# Designing a minibinder against a Rotaria kinesin light chain

The target was a kinesin light chain from Rotaria, represented by 127 residues that may be just one domain of the protein.

Target sequence: MGEYSKALSSYERSLEIKKIALPPNHPDLASSYVNIGTVYAKKGEYSKALSSYERSFEIRKIALPPNHPDFAQSYNNIAVVYDNMGEYSKALTYYEKAQEIWKKSLPPTHPHIAMVKTNIEDVKKKM

The site lay across its helices, running from K18 and D28, past Q73 and N77, to the stretch between P111 and K126. The binder was a 63-residue miniprotein that met it with two helices.

Starting binder: SKEEEEERYERYKRLAIAFFRLAVRLADEGDVDDDDDREELANFAFQAISFARKAERTRRLLQ

In silico complex, binder last:
């Protein structure tokens, strides 16, 4: 618990420095929001995790072309949070969005392909 | 079924190993000062640990 609070404080401090130094939709801000969202998810603060991941997603939508692999990472992160919340229909939707992008952008042997396939199978069993 | 759980155990093991190897390679070849490399390394390490824990839980159910 204390380790997550230290990590969160560090990431938030870094984010504030980046907001001063960078344009508001700079990709480095998106990475900061992912890190913050992941800490909130580990703490079980799912609403805050979703908010952080969605902010990252909004930045990436502006900064990156459609179907960039980072969108798949964003969808997968959101899906994991909904999965942990027991919102399995929403989780499945976001896992499938991640899978669609990764299938177009990664070789079939890439661990992300096997991971998202496994996550889909696991969440369907919970439904 | 026991067969389905054995297949899940093997999948979790393979995923844990695959993400562990990606994490080691990125830690060795990546740029620690690059935000994208740091994010990717953290993700690979997290996935490796997560699937290792899933594999262990599944193994216990098969006892």
């Amino acid at each position: 618990m204390g380790e997550y609070s230290k990590a969160l404080s560090s990431y938030e401090r870094s984010l504030e420095i980046k907001k001063i130094a960078l344009p508001p939709n700079h990709p480095d801000l998106a990475s900061s929001y992912v890190n913050i969202g992941t800490v909130y998810a580990k703490k079980g603060e799912y609403s805050k995790a979703l908010s952080s991941y969605e902010r990252s997603f909004e930045i990436r939508k502006i900064a990156l072309p459609p179907n960039h692999p980072d969108f798949a990472q964003s969808y997968n992160n959101i899906a994991v949070v909904y999965d942990n919340m027991g919102e399995y229909s929403k989780a499945l939707t976001y896992y499938e969005k991640a899978q669609e992008i990764w299938k177009k952008s990664l070789p079939p042997t890439h661990p992300h392909i096997a991971m998202v396939k496994t996550n889909i199978e696991d969440v369907k069993k919970k439904m | 079924s026991k067969e389905e759980e054995e297949e899940r155990y093997e999948r979790y093991k393979r995923l844990a190993i695959a993400f562990f190897r990606l994490a080691v390679r990125l830690a060795d070849e990546g740029d620690v000062d690059d935000d994208d490399d740091r994010e990717e390394l953290a993700n690979f390490a997290f996935q490796a640990i997560s699937f290792a824990r899933k594999a262990e839980r599944t193994r216990r159910l098969l006892q």

Every structure and binding outcome here came from computation, not experiment. Each trial mutated the template, meaning the best design so far, and was compared with it. Mutations always refer to the binder.

## 1. F19→R + F44→E

F19, in helix 1, rested against target P111, H112 and M115, while F44, in helix 2, grazed target H112. Predicted binding was sharply reduced, and no reliable pose emerged. Charges probably suited this largely nonpolar patch poorly, though either mutation could have been responsible.

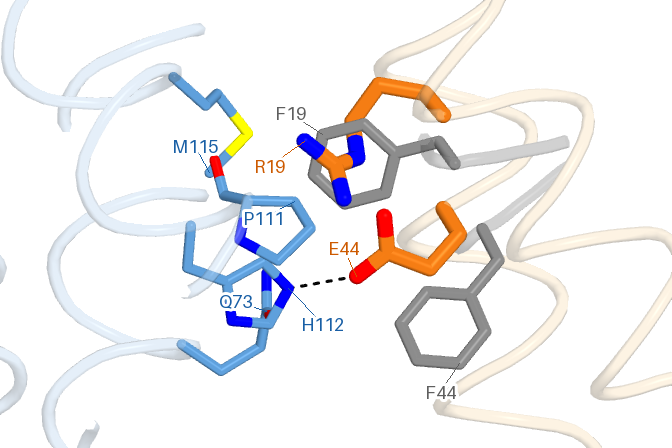
F19→R + F44→E near target P111, H112 and M115, with old side chains gray, new ones orange and target residues blue. Each close-up shows one of several predicted models, with close polar atoms joined by dashes; only those that persist from model to model count as bonds in the text.

## 2. F19→G + D35→K

F19 covered the patch around target P111, and D35, in helix 2, formed a salt bridge with target K18 while lying near target D28. Computed binding went down. The binder's placement was uncertain, but losing the ring and putting a positive charge beside target K18 were both plausible costs.

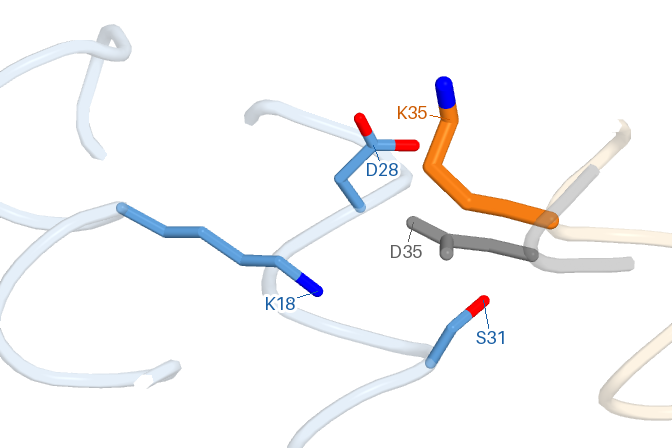
D35→K beside target K18, D28 and S31.

## 3. D35→G

This time only the aspartate paired with target K18 was replaced. Predicted binding was reduced, with no dependable pose. Glycine could not form the salt bridge and may also have loosened the helix.

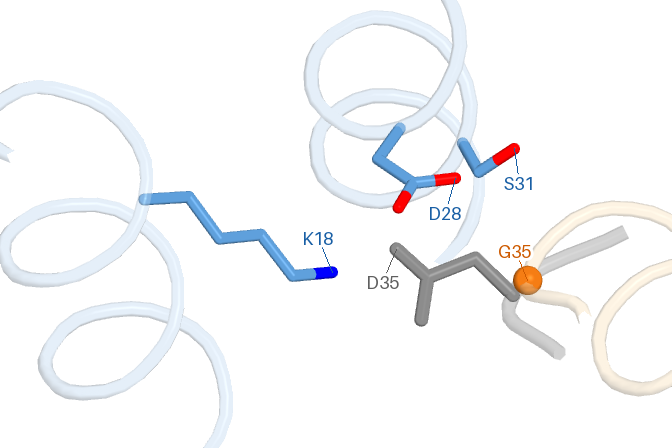
D35→G with target K18, D28 and S31.

## 4. Y12→H + L15→Y

In helix 1, Y12 leaned on target T118 and hydrogen-bonded to target D122, while L15 nestled against target A114, M115 and T118. Computed binding went down steeply. No trustworthy pose resulted; histidine may have been too short, tyrosine too bulky, or both.

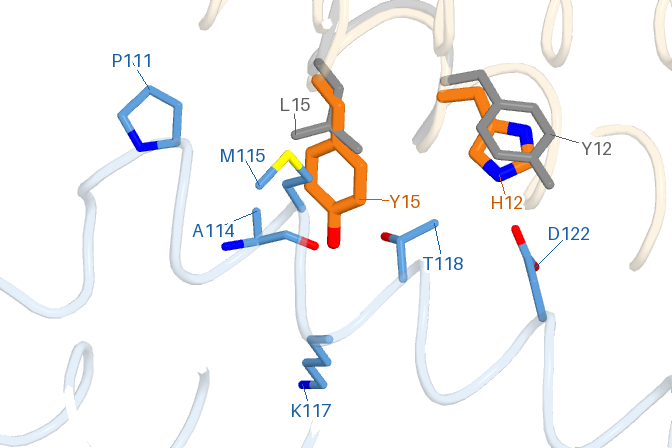
Y12→H + L15→Y, overlaid on the template's pose, near target A114, M115, T118 and D122.

## 5. Q47→Y

Q47, in helix 2, lay against target M115. The mutation improved predicted binding. Tyrosine kept that contact and added hydrogen bonds to target Q73, N76 and N77, its ring and hydroxyl apparently suiting a spot where nonpolar surface met polar amides. This design became the template.

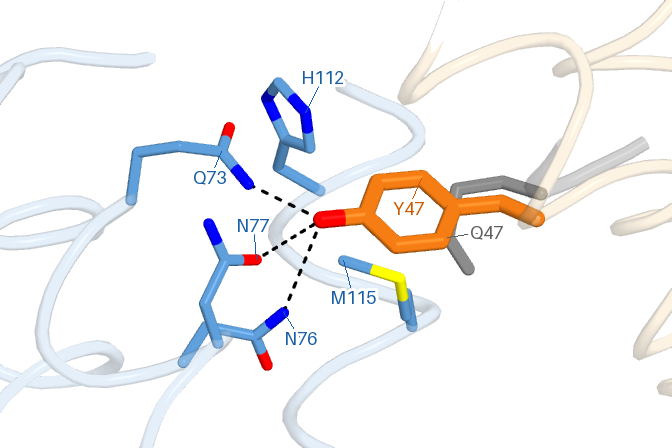
Q47→Y among target Q73, N76, N77 and M115.

## 6. L15→Y

The leucine seated on target A114, M115 and T118 was now mutated alone. Predicted binding was greatly reduced, and the complex could not be modelled with confidence. The ring was probably too large for the space, which could have sufficed to explain trial 4.

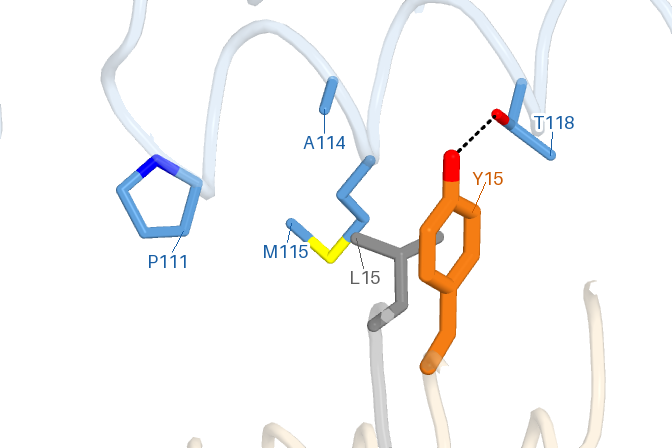
L15→Y against target A114, M115 and T118.

## 7. R8→Y

In the template, R8 of helix 1 sat near the similarly charged target K125. Computed binding went down. Tyrosine hydrogen-bonded to target E121, and binder K54 gained a salt bridge with target D122, so the contacts did not explain the loss. A positive charge may simply have suited these acidic neighbours better.

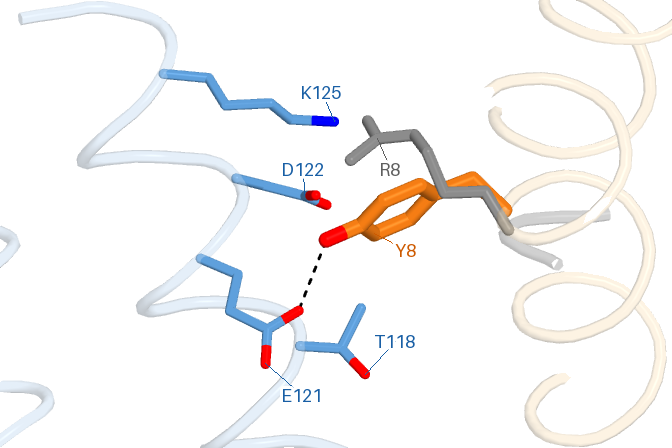
R8→Y near target E121, D122 and K125.

## 8. D35→R + N43→L

D35 paired with target K18, and N43, also in helix 2, only brushed target T38, Q73 and N77. Together the mutations reduced predicted binding. Arginine formed a salt bridge with target D28 but pressed its charge against target K18, while leucine contacted target V34 and Q73. Losing the aspartate was a likely cause, given trial 3, though leucine's share was unknown.

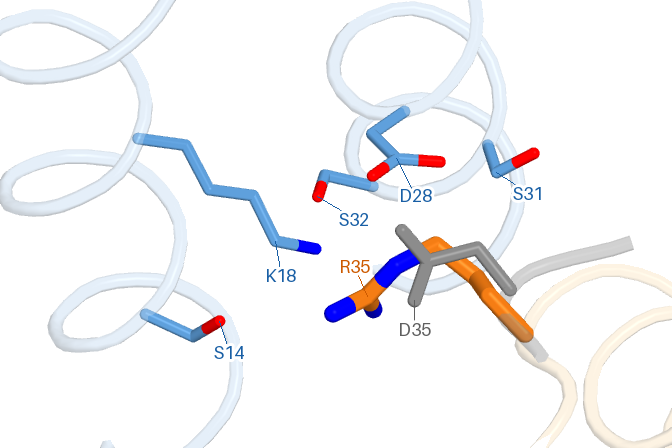
D35→R beside target K18 and D28.

## 9. F44→G + F51→M

F44 lightly touched target H112, and F51, further along helix 2, sat on target M115. Computed binding went down by a wide margin, leaving no credible pose. Removing both rings may have weakened the interface or the binder's own fold.

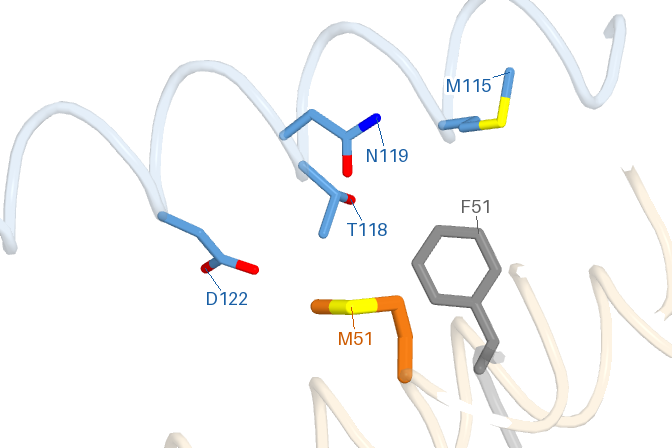
F51→M, overlaid on the template's pose, near target M115, T118 and N119.

## 10. F19→L

F19 spanned target P111, H112 and M115. With leucine, predicted binding was reduced. Of those partners it reached only P111. Binder E39 and N43 gained contacts with target Q73, and binder F44 with target H112, while binder Y47 lost its bond to target Q73. Hydrophobicity alone seemed insufficient without the ring's breadth.

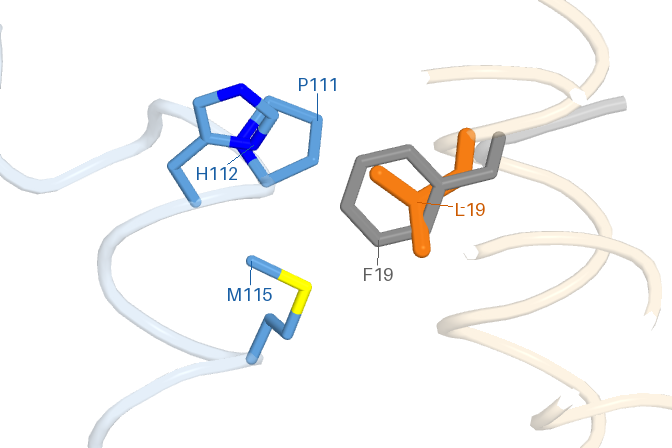
F19→L facing target P111, H112 and M115.

## 11. L15→V + Y47→T

L15 touched target A114, M115 and T118, while Y47 lay on target M115 and hydrogen-bonded to target Q73, N76 and N77. Computed binding went down. Valine lost target T118, which binder F51 picked up, and threonine kept only target M115. Either shorter side chain may have lacked the necessary reach.

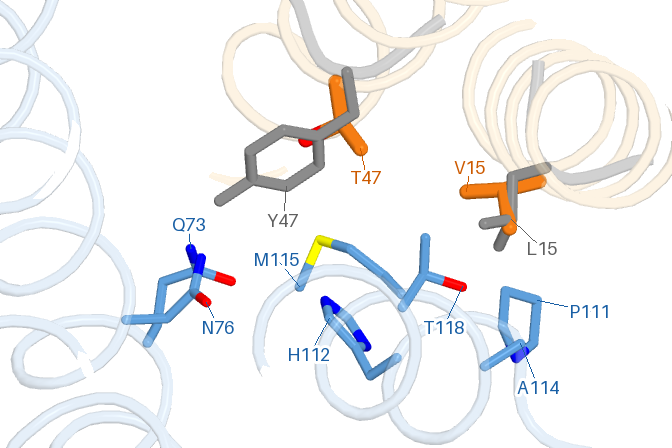
L15→V + Y47→T with target Q73, N76, A114, M115 and T118.

## 12. S50→R

S50, in helix 2, had no stable partner on the target. Computed binding went up. Arginine lay across target V80, formed a salt bridge with target D83 and hydrogen-bonded to target N84, its length probably opening up unused surface. Binder N43 engaged target Q73 and N77, and binder F46 reached target V80, although binder Y47 lost its bond to target Q73. R50 joined Y47 in the template.

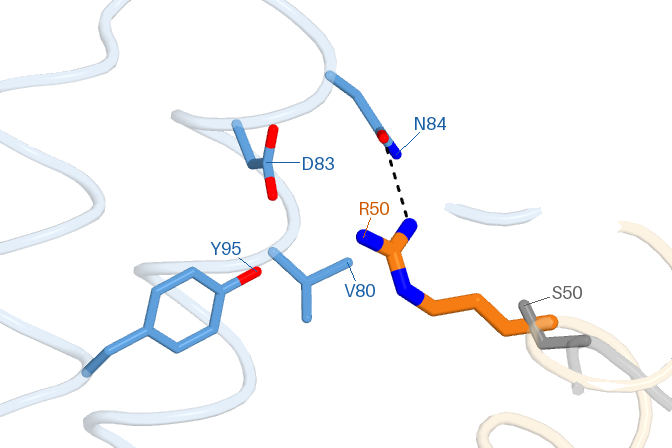
S50→R with target V80, D83 and N84.

## 13. E40→N + I49→E

Neither helix 2 residue made lasting contact with the target. Predicted binding was improved. E49 formed a salt bridge with target K42, and N40 just reached target Q73. The charge pair was a plausible reason, but neither mutation was tested alone. Both were carried forward.

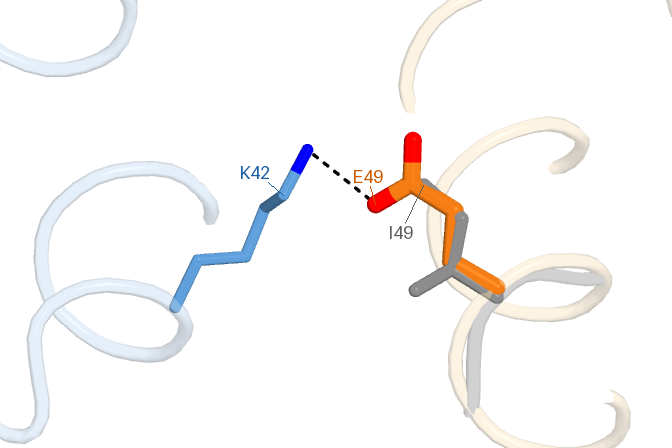
I49→E beside target K42.

## 14. R38→S

R38, in helix 2, held its positive charge near target K18. Predicted binding was essentially unchanged. Serine removed that pairing and hydrogen-bonded to target N35, but the exchange apparently mattered little, and the template kept R38.

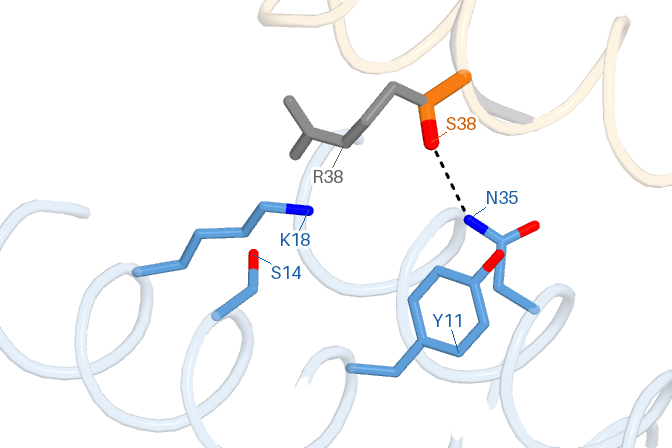
R38→S near target K18 and N35.

## 15. E7→R + D35→G

E7, in helix 1, made no regular target contact, whereas D35 paired with target K18 and touched target D28. Computed binding went down. R7 found no partner either, and G35 merely skimmed target S31. As in trial 3, the missing aspartate was the likelier explanation.

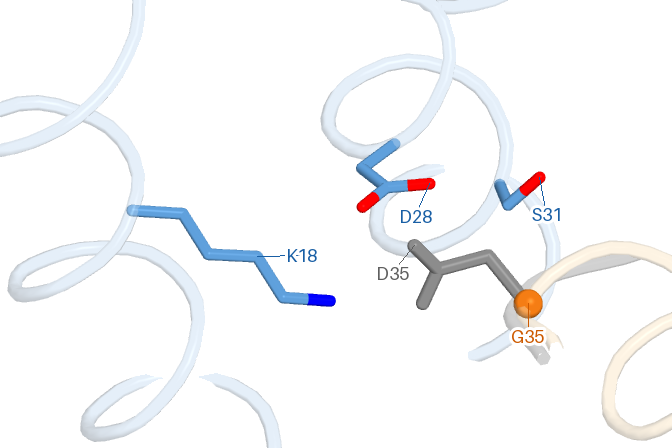
D35→G near target K18, D28 and S31.

## 16. N43→Q + Y47→Q

N43 touched target Q73 and hydrogen-bonded to target N77; Y47 bonded to target N76 and N77 and covered target M115. The pair left predicted binding about the same. Q43 kept asparagine's contacts and added target V34 and a hydrogen bond to target T38, while Q47 retained only target M115. Binder R50 traded its salt bridge to target D83 for a hydrogen bond to target N119, and binder F46 and E49 lost target V80 and K42, respectively. Gains and losses may have cancelled, and the template stood.

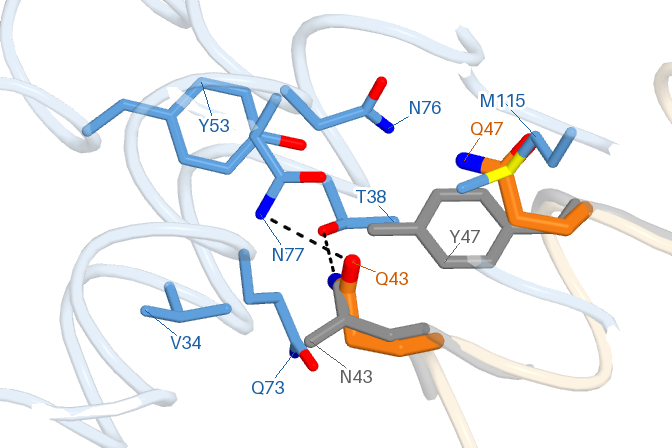
N43→Q + Y47→Q among target V34, T38, Q73, N76, N77 and M115.

## 17. V32→P + N43→V

V32 sat in the loop between the binder's helices without a steady target partner, and N43 contacted target Q73 and N77. Computed binding went up. P32 remained unengaged, and V43 rested on target Q73 without the hydrogen bond to target N77. Binder F44 settled onto target H112, and binder K54 paired with target D122. A stiffer loop or a better fit at position 43 could have helped; both mutations entered the template.

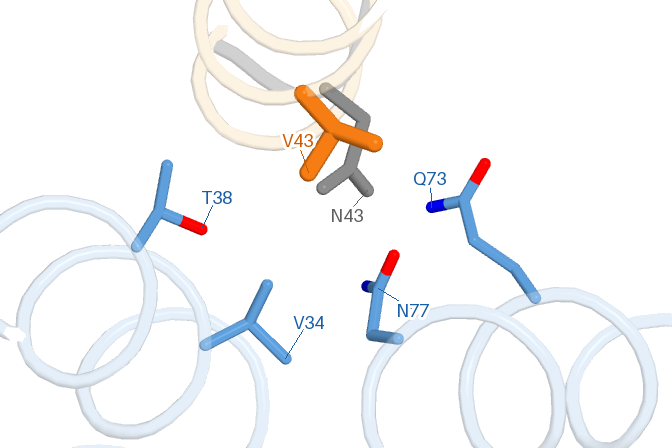
N43→V near target V34, T38, Q73 and N77.

## 18. Y9→L + R11→T

In helix 1, Y9 had no consistent target contact, while R11 lay on target T118 and formed a salt bridge with target E121. Predicted binding was about level with the template, which was retained. L9 stayed uninvolved, and T11 kept only target T118, suggesting that the salt bridge contributed little.

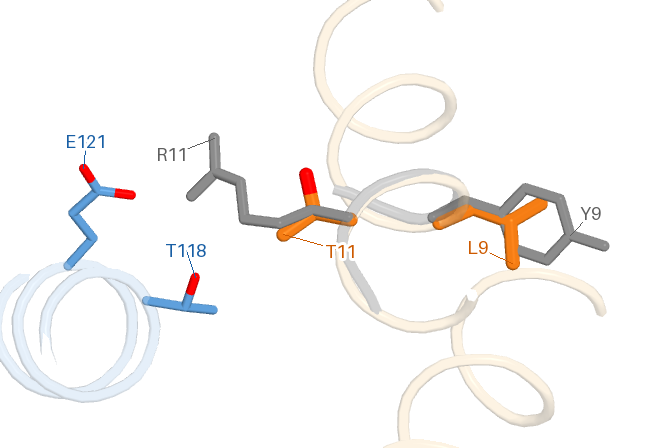
R11→T + Y9→L with target T118 and E121.

## 19. R11→T

The arginine contacting target T118 and E121 was next mutated alone. Again predicted binding was effectively unchanged, and the template stayed. Threonine still touched target T118, so the salt bridge appeared dispensable without any compensation from L9.

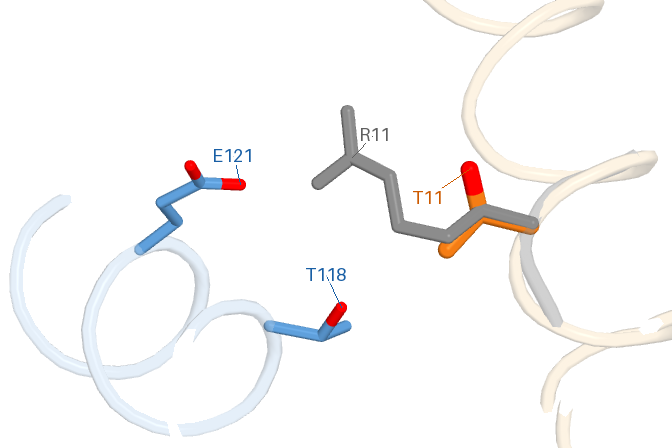
R11→T beside target T118 and E121.

## What the target wanted from a binder

The best design came from trial 17 and carried V32→P + E40→N + N43→V + Q47→Y + I49→E + S50→R. Its interface was confidently modelled, and its predicted binding was far better than at the start.

Final binder: SKEEEEERYERYKRLAIAFFRLAVRLADEGDPDDDDDRENLAVFAFYAERFARKAERTRRLLQ

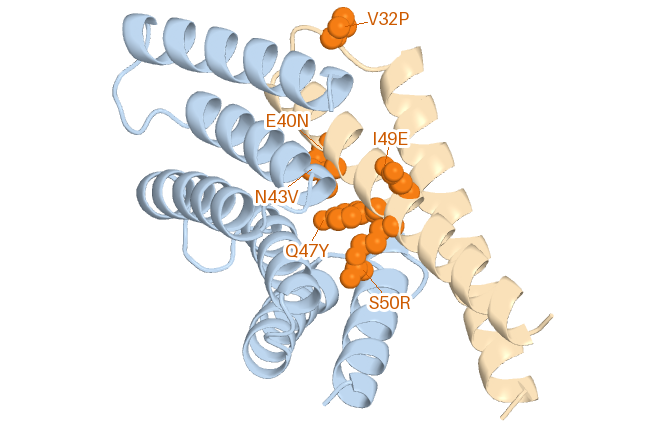
The whole final complex, with the target pale blue, the binder pale orange and the side chains that differ from the start as orange spheres.

The predictions favored close-fitting hydrophobic side chains over target P111, H112, A114, M115 and T118: leucine at binder position 15 and phenylalanine at 19. Binder Y12, F44 and F51 also covered this region, though they were only mutated in pairs.

On helix 2, the predictions favored aspartate at 35 for target K18, tyrosine at 47 linking target M115 to target N76 and N77, and arginine at 50 reaching target V80 and D83. P32, N40, V43 and E49 had only joint support, and E49's salt bridge was not among the final contacts. Arginine was preferred to tyrosine at binder position 8, whereas 11 and 38 tolerated small polar residues.

The changes to avoid, on these predictions, were a bulky ring at binder position 15, a smaller or charged residue at 19, glycine or a positive charge at 35, and removal of the rings at 44 and 51 together.